# Editing a nanobody against dTTP/UTP pyrophosphatase

The target, dTTP/UTP pyrophosphatase from Aeromonadales: MYDLILASSSPRRRDFLNNMGLTFIIVSPEIDENPFEGEKPYDLVVRLAHNKAFAVFTNYSKNVVLAADTIVVCDNEILGKPHDREDALNMILKLSGKTHQVYTAVCIVGPQGKEEFVTVTDVTFSHFDERLAKIYVDSGESDDKSGSYALQGIAAMLIEKVNGSVSSVVGLPACQTREALERFSIFPRTVKALK

The starting nanobody, numbered sequentially along its chain: QVQLQESGGGLVQAGGSLRLSCAASGRTSGIYDMGWFRQAPGKEREFVATVNLYDGITVYADFVKGRFTLSRDNAKNMVYLQMNSLKPEDTAVYYCGASAWSRDERIWRSTTYWGQGTQVTVSS

Structure prediction before any mutation:
């Protein structure tokens, strides 16, 4: 018997749930993730998390389903995944010396009802020039990441400060998710730390 | 605060139809989702149908697909559940739910408000 269904293919979200000692199956949602014209960041991320959860829940309506969506926003512009490394370089340079926002929306739905929330985390990049940005982009870490970076990897050297939920920036606000899951009677269990 | 009032429940023979209504009142501007859950005696509450008021997308539980239709009137903050081809196993208290955002700078959470429920009884 599993506690929930994870409606996400993200390895990072899987890892967060595993670290809570939860048992789950993964059912990957298929939805149209395109933004509507003029859609605000908050509205987009909420809509995508909601739609991912319900796309799975319609076939699993006796189970608890968890989905999430994460976007990177700088100067009110949503930064997606780069098309290529030149695009990634431009995104990284846009982030240089600025505080940008990472939005992660979570939707949990089950027979008991629904919980939805959004966390907004400020991430501040240090000032750096094109030379350092290119060193980072050439690593390849940026290739498949929204905003062209990952918090807990090579990009750590670019990041001056995080204000908010660190796990939200990675892909799931784990503390807030744990609290919400407890309202669905899903509780963490002991997981042994790796040595 | 949001208040929800269900209506339209009652007694009906198997194969019959009922239309449930739910009206939202109070501070309704933050409502983004409305729908129906049901609970039969001795059973857990189960999802029936919901509509996202932002994009109009409607989701139904598998057991009601093709028999129930959820519709809405945004101007009146109402949703309707048309229930056709009713079966005795559809007997339950039907609860309207509405989800509304509560916001602060760092975390935006939804709160789901529930109506008192309306009884639907389907006789054999």
């Amino acid at each position: 018997m599993y506690d929930l269904i994870l409606a996400s293919s993200s390895p990072r979200r899987r890892d967060f749930l595993n670290n809570m000692g939860l048992t789950f199956i993964i059912v990957s949602p298929e939805i149209d993730e395109n933004p509507f014209e003029g859609e605000k960041p908050y509205d987009l991320v909420v809509r995508l998390a909601h739609n991912k959860a319900f796309a799975v829940f319609t076939n699993y309506s006796k189970n608890v389903v968890l989905a999430a969506d994460t976007i990177v926003v700088c100067d009110n512009e949503i930064l997606g995944k780069p098309h290529d490394r030149e695009d990634a370089l431009n995104m990284i340079l846009k982030l240089s010396g600025k505080t940008h926002q990472v939005y992660t929306a979570v939707c949990i739905v089950g027979p008991q009802g629904k919980e939805e929330f959004v966390t907004v985390t400020d991430v501040t990049f240090s000032h750096f020039d094109e030379r350092l940005a290119k060193i980072y982009v050439d690593s390849g870490e940026s290739d498949d990441k929204s905003g062209s970076y990952a918090l807990q990897g090579i990009a750590a050297m670019l990041i001056e400060k995080v204000n908010g939920s660190v796990s939200s920036v990675v892909g799931l606000p784990a503390c807030q998710t744990r609290e919400a899951l407890e309202r669905f009677s899903i509780f963490p269990r002991t997981v042994k730390a790796l040595k | 605060q949001v208040q929800l009032q269900e209506s339209g429940g009652g007694l009906v023979q198997a194969g019959g139809s009922l239309r449930l209504s739910c009206a939202a009142s109070g501070r309704t501007s933050g409502i983004y989702d409305m729908g129906w859950f049901r609970q039969a005696p001795g059973k857990e509450r189960e999802f029936v149908a919901t509509v996202n008021l932002y994009d109009g997308i409607t989701v139904y539980a598998d057991f009601v697909k093709g028999r129930f239709t959820l519709s809405r009137d945004n101007a009146k903050n109402m949703v309707y559940l048309q229930m056709n081809s009713l079966k005795p196993e559809d007997t339950a208290v039907y609860y309207c739910g509405a989800s509304a955002w509560s916001r602060d700078e760092r975390i935006w959470r939804s709160t789901t408000y529930w109506g008192q429920g309306t009884q639907v009884t389907v006789s054999s």

All structures here were computer models, and all binding outcomes were predicted from them rather than measured.

## 1. Asp55Asn and Val59His

Asp55Asn and Val59His, both in the binder's CDR2, were predicted to improve binding. His59 kept valine's contact with the target's helical Phe54 and added a hydrogen bond to neighboring Asn51, something valine's side chain cannot offer. Asn55 still touched the target's Phe36 but no longer Arg47, and binder Tyr60 lost a backbone hydrogen bond. This variant became the working design.

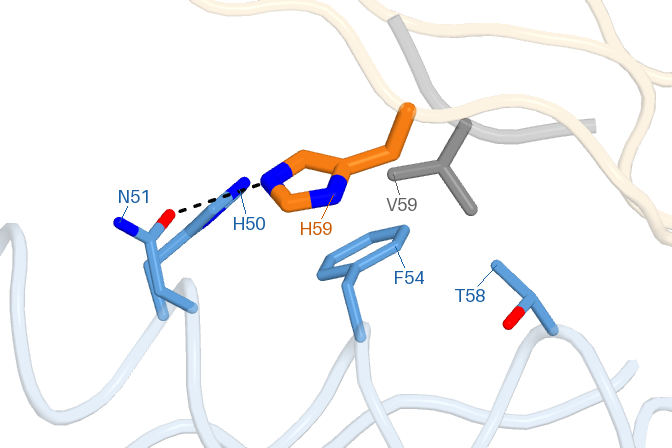
Val59His (old side chain gray, new orange) beside the target's His50, Asn51, Phe54 and Thr58 (blue). Throughout, dashed lines are the polar contacts of just the one model drawn; a bond that most other predictions lack is treated as absent in the text.

## 2. Arg106Tyr

With Arg106Tyr in CDR3, predicted binding was reduced. Arginine had formed a salt bridge with the target's Asp122, shared a backbone hydrogen bond with Val120 and touched Asn163. Uncharged tyrosine made no lasting contact, which probably explained the decline. Arg106 stayed.

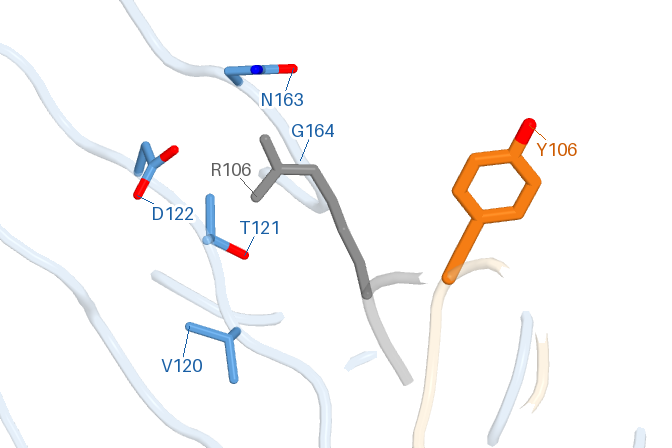
Arg106Tyr near the target's Val120, Asp122 and Asn163.

## 3. Tyr32His

The CDR1 edit Tyr32His was computed to be unfavorable. Tyrosine had rested against the target's Glu116 and hydrogen-bonded to it, whereas histidine, perhaps too short, only grazed Glu116 and Lys114. Binder Ser110 also lost a hydrogen bond to the Glu116 backbone. The edit was dropped.

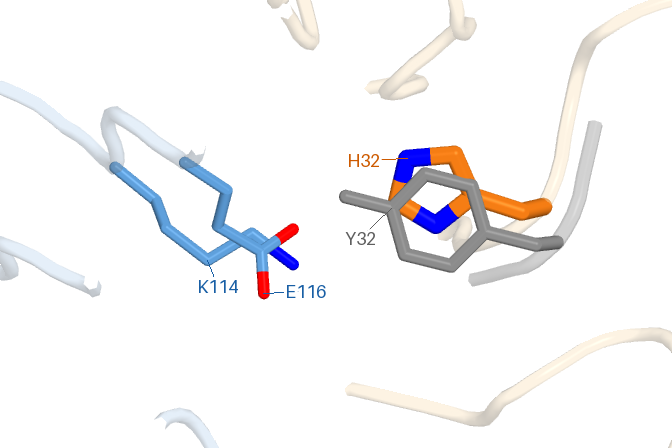
Tyr32His with the target's Lys114 and Glu116.

## 4. Asp33Asn, Asn55Gln and Arg109Lys

A variant combining Asp33Asn, Asn55Gln and Arg109Lys was predicted to bind far worse and was discarded. It could not be placed reliably on the target. Neutralizing Asp33 in CDR1 removed the charge behind its salt bridge to the target's Lys114, a plausible cause, though lengthening residue 55 beside Phe36 or altering the lightly engaged Arg109 in CDR3 could have contributed.

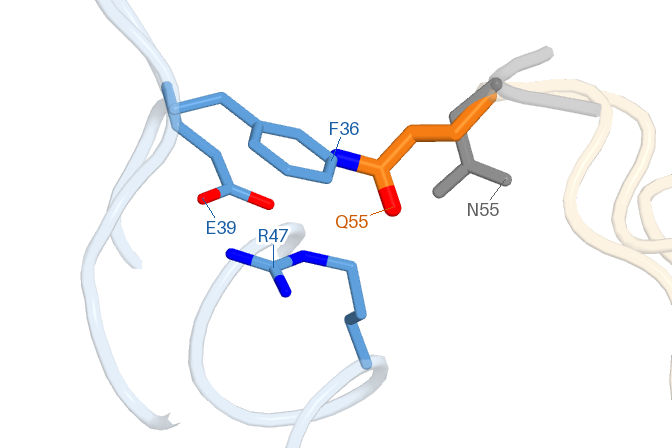
Asn55Gln, overlaid on the earlier design's pose, near the target's Phe36, Glu39 and Arg47.

## 5. Thr50Ser, Asn55Leu and Ser110Met

Predicted binding fell sharply with Thr50Ser, Asn55Leu and Ser110Met, which were not kept. The model settled on no dependable arrangement. In CDR2, Thr50 and Asn55 had touched the target's Phe54 and Phe36, respectively. Ser110 in CDR3 had bonded to the Glu116 backbone through both its own backbone and its hydroxyl. Methionine lacks that hydroxyl and needs more room, but its effect was not isolated.

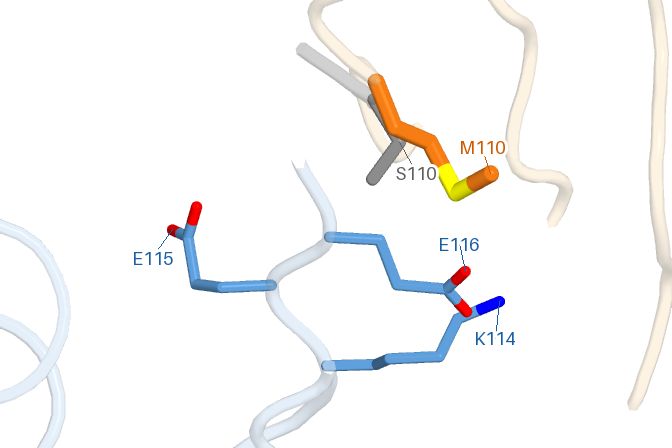
Ser110Met beside the target's Lys114, Glu115 and Glu116.

## 6. Tyr32Phe, Ile57His and Ile107Val

Together, Tyr32Phe, Ile57His and Ile107Val made the nanobody much less likely to bind, by the model. No trustworthy complex emerged. The edits removed the hydroxyl that had bonded to the target's Glu116, made a CDR2 contact with Phe36 more polar, and shortened a CDR3 side chain lying against Phe117, Thr119 and Gln176. Any could have mattered, and none was retained.

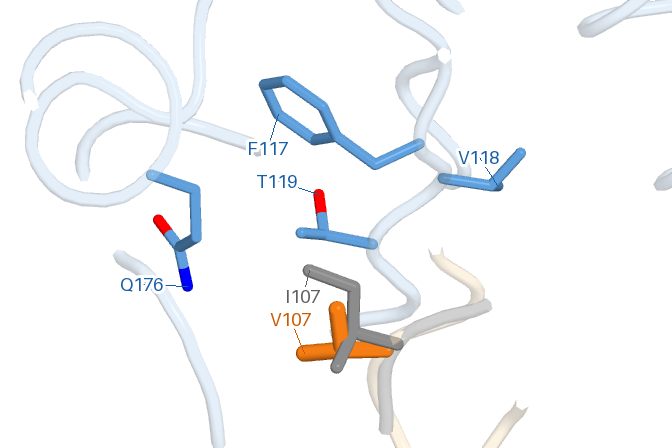
Ile107Val near the target's Phe117, Thr119 and Gln176.

## 7. Asp33Ser and Ile57Tyr

The pair Asp33Ser and Ile57Tyr was computed to be strongly unfavorable and was set aside. With the binding position uncertain, the new contacts were unknown. Serine could not replace the salt bridge to the target's Lys114, and tyrosine may have been too bulky where isoleucine had met Phe36.

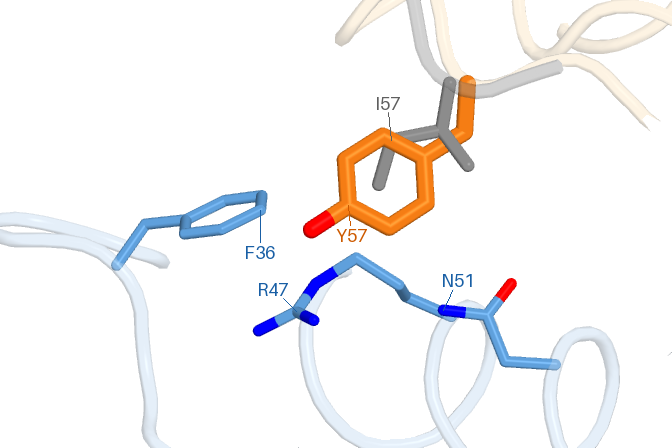
Ile57Tyr near the target's Phe36, Arg47 and Asn51.

## 8. Asp33Trp and Arg106Ile

Asp33Trp with Arg106Ile was predicted to impair binding severely. The variant had no credible placement, perhaps because hydrophobic side chains replaced the partners of two charged target residues, Lys114 and Asp122. The working design remained as it was.

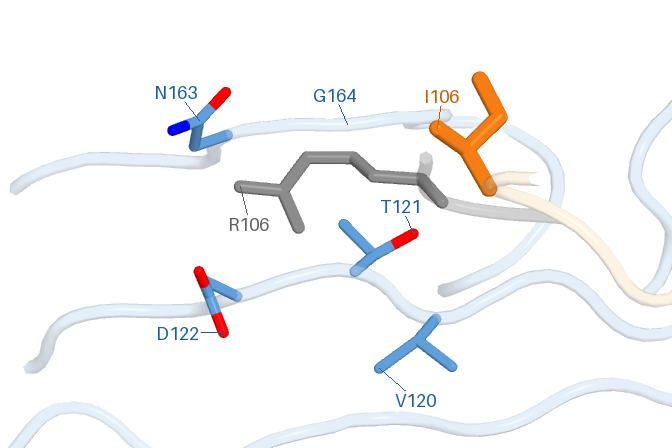
Arg106Ile, overlaid on the earlier design's pose, near the target's Val120, Asp122 and Asn163.

## 9. Ser99Gly and Trp101Met

Two CDR3 edits, Ser99Gly and Trp101Met, greatly reduced predicted binding and were rejected. The model could not position the variant with confidence. Trp101 had lain between the target's helical Val46 and strand residue Glu116, a space that flexible methionine might fill poorly. Ser99 had only brushed Lys114, but glycine could have loosened the loop.

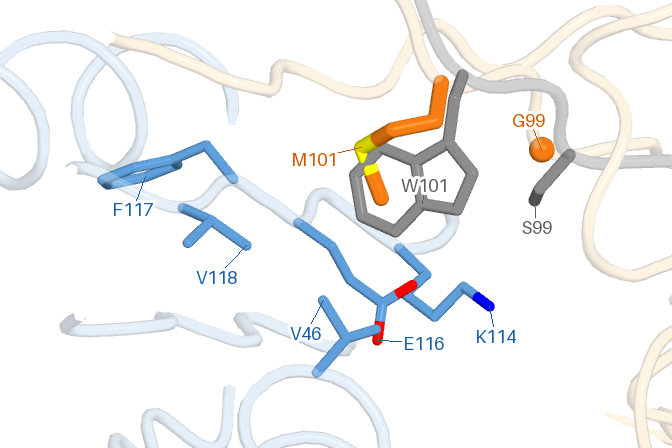
Trp101Met and Ser99Gly with the target's Val46, Lys114, Glu116, Phe117 and Val118.

## 10. His59Val

On its own, the reversion His59Val was predicted to bind much worse. No reliable complex was obtained. Valine could not reproduce histidine's hydrogen bond to the target's Asn51, suggesting that His59 had supplied the gain in variant 1. Histidine stayed.

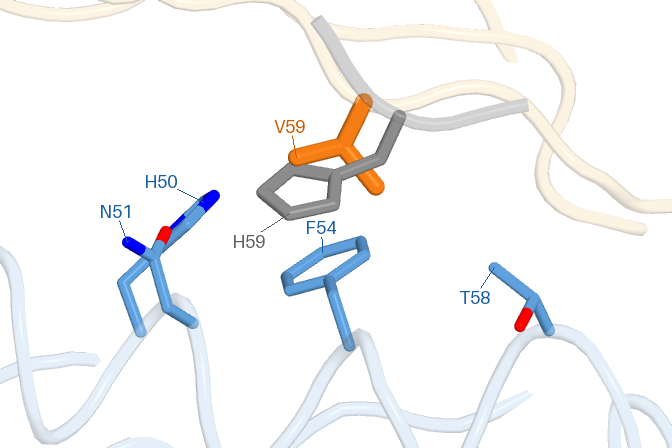
His59Val beside the target's His50, Asn51, Phe54 and Thr58.

## 11. His59Val and Trp108Tyr

Pairing His59Val with Trp108Tyr in CDR3 was computed to be unfavorable. Val59 touched the target's Phe54 but not Asn51. Tyr108 kept the backbone pairing with Val118 and leaned on Tyr42, without tryptophan's hydrogen bond to it. The contacts did not explain why this variant fared less badly than His59Val alone. Neither edit was adopted.

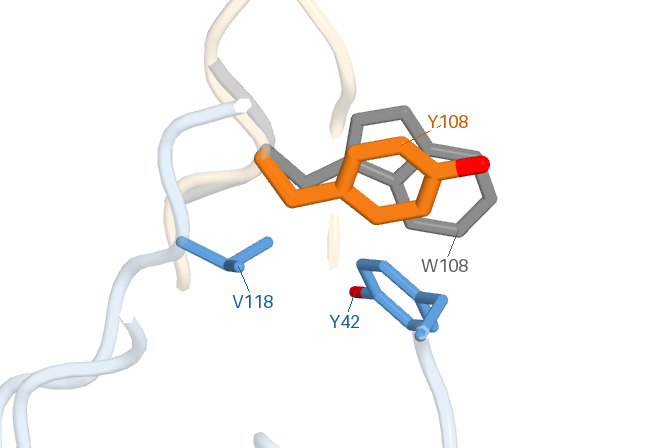
Trp108Tyr with the target's Tyr42 and Val118.

## 12. His59Val and Trp108Leu

Predicted binding dropped steeply for His59Val with Trp108Leu, and both were abandoned. The variant's placement was unresolved. Leucine offered no ring or hydrogen-bonding group to the target's Tyr42, but His59Val alone had caused a similar drop, so little could be concluded about leucine.

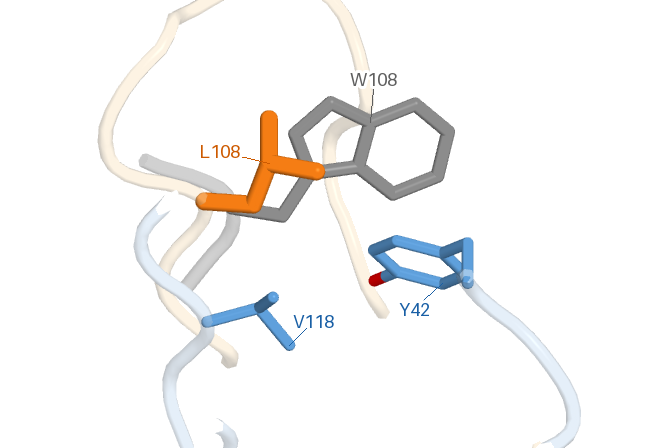
Trp108Leu with the target's Tyr42 and Val118.

## 13. Thr112Tyr

The CDR3 edit Thr112Tyr was predicted to improve binding greatly. Threonine had scarcely reached the target's Lys114, while tyrosine lay against both Gly113 and Lys114. Glycine leaves the backbone exposed, which probably suited a flat ring. Elsewhere, binder Arg109 gained a salt bridge to the target's Glu115 and framework Trp114 met Gln112, although some contacts disappeared, including Arg106's backbone bond to Val120. This became the working design.

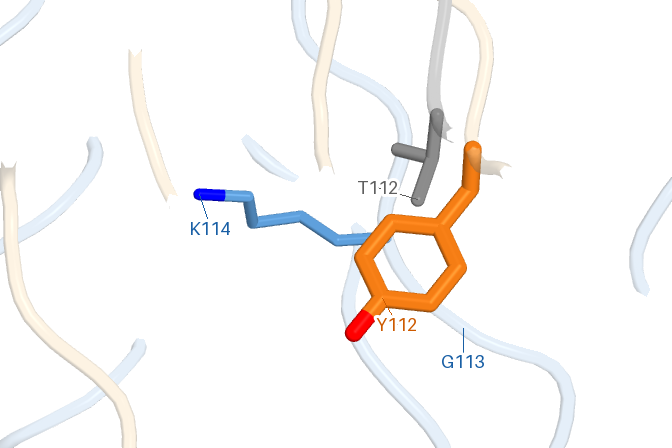
Thr112Tyr beside the target's Gly113 and Lys114.

## 14. Asn55Asp, Ile57Ser and Trp108Tyr

The variant carrying Asn55Asp, Ile57Ser and Trp108Tyr was far less likely to bind, by the model. Asp55 touched the target's Phe36, and Tyr108 preserved tryptophan's contacts with Tyr42 and Val118. Small, polar Ser57, however, lost isoleucine's hold on Phe36 and Arg47, making it the likeliest cause, though it was not tested alone. The set was discarded.

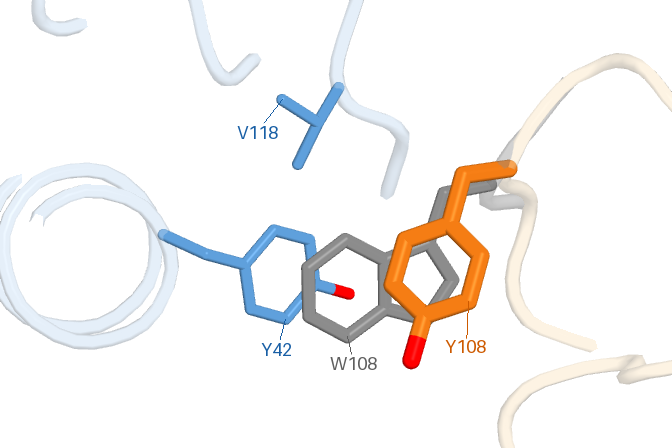
Trp108Tyr against the target's Tyr42 and Val118.

## 15. Tyr32Arg

Tyr32Arg left predicted binding essentially unchanged. Arginine gave up the target's Glu116 and reached the helix instead, forming a salt bridge and a hydrogen bond with Asp43 and touching Val46. Binder Ser99 now bonded to Glu116, but Asp33 sat near that like charge. Gains and losses apparently balanced, and the working design kept Tyr32.

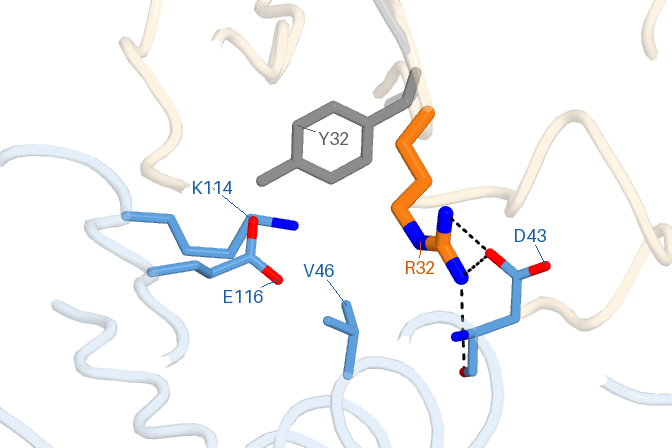
Tyr32Arg among the target's Asp43, Val46, Lys114 and Glu116.

## 16. Asp33Lys and Ser99Ala

Asp33Lys together with Ser99Ala was computed to be highly unfavorable, and neither was carried forward. The model gave no convincing complex. Lysine put a positive charge where aspartate had paired with the target's Lys114, so repulsion seemed a likelier cause than losing Ser99's faint contact.

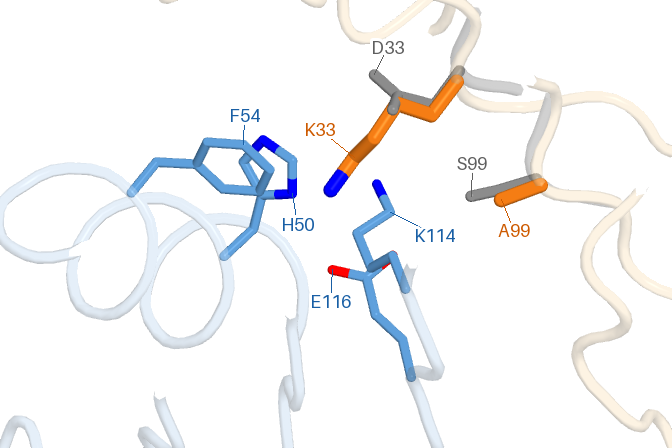
Asp33Lys and Ser99Ala, overlaid on the earlier design's pose, near the target's His50, Phe54, Lys114 and Glu116.

## 17. Tyr32Arg, Asn55Asp and Trp108Asn

With Tyr32Arg, Asn55Asp and Trp108Asn, predicted binding was improved. Arg32 again formed a salt bridge with the target's Asp43. Asp55 settled against Phe36 and Arg47 and hydrogen-bonded to Asn51. Asn108 gave up Tyr42 but kept the backbone bond to Val118, so a ring there appeared dispensable. Binder Asp33 and Asn52 also met the target's His50, while Ile57 left Phe36. Since Tyr32Arg alone had been neutral, the gain probably involved the other edits or their combination. All three entered the working design.

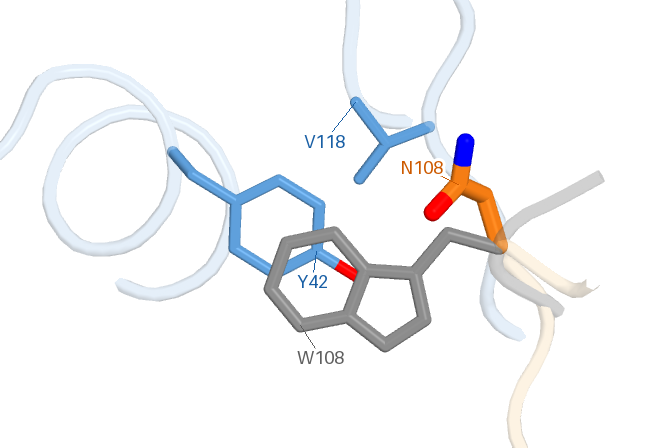
Trp108Asn with the target's Tyr42 and Val118.

## What the predictions favor against this target

Variant 17 was the best design overall, predicted to bind far better than the start and with a confidently modeled interface. It carried Tyr32Arg, Val59His, Trp108Asn and Thr112Tyr, with position 55 back at aspartate.

Its sequence: QVQLQESGGGLVQAGGSLRLSCAASGRTSGIRDMGWFRQAPGKEREFVATVNLYDGITHYADFVKGRFTLSRDNAKNMVYLQMNSLKPEDTAVYYCGASAWSRDERINRSTYYWGQGTQVTVSS

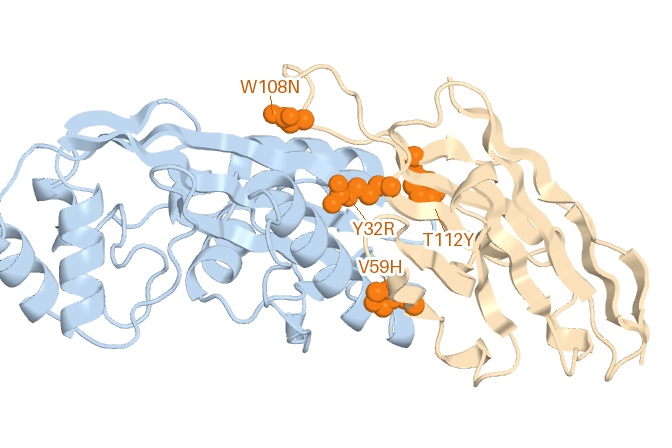
The whole final complex, with the target pale blue, the binder pale orange and side chains differing from the start as orange spheres.

Along the target's strand, the predictions favored CDR3 backbone pairing, from binder position 108 to Val118 and from Ser110 to Glu116. Trp101 supplied a large ring between strand and helix, and tyrosine at 112, covering the target's Gly113 and Lys114, gave the clearest single gain.

On the helix side, they favored histidine over valine at binder position 59, against the target's Asn51 and Phe54, with Asp55 providing the final hydrogen bond to Asn51. Binder Phe47 and Thr50 also covered Phe54, while Tyr54 spanned the target's Phe36, Asp43 and Arg47. Position 32 suited a long polar side chain: tyrosine reaching Glu116 or arginine reaching Asp43.

The single edits to avoid were His59Val, Tyr32His and Arg106Tyr, although Arg106 made no contact in the final model. Every variant that lost Asp33, the partner of the target's Lys114, was predicted to bind far worse, as were those replacing Ile57, Trp101 or Ser110. Those edits always came with others, so keeping these residues was the cautious reading of the predictions.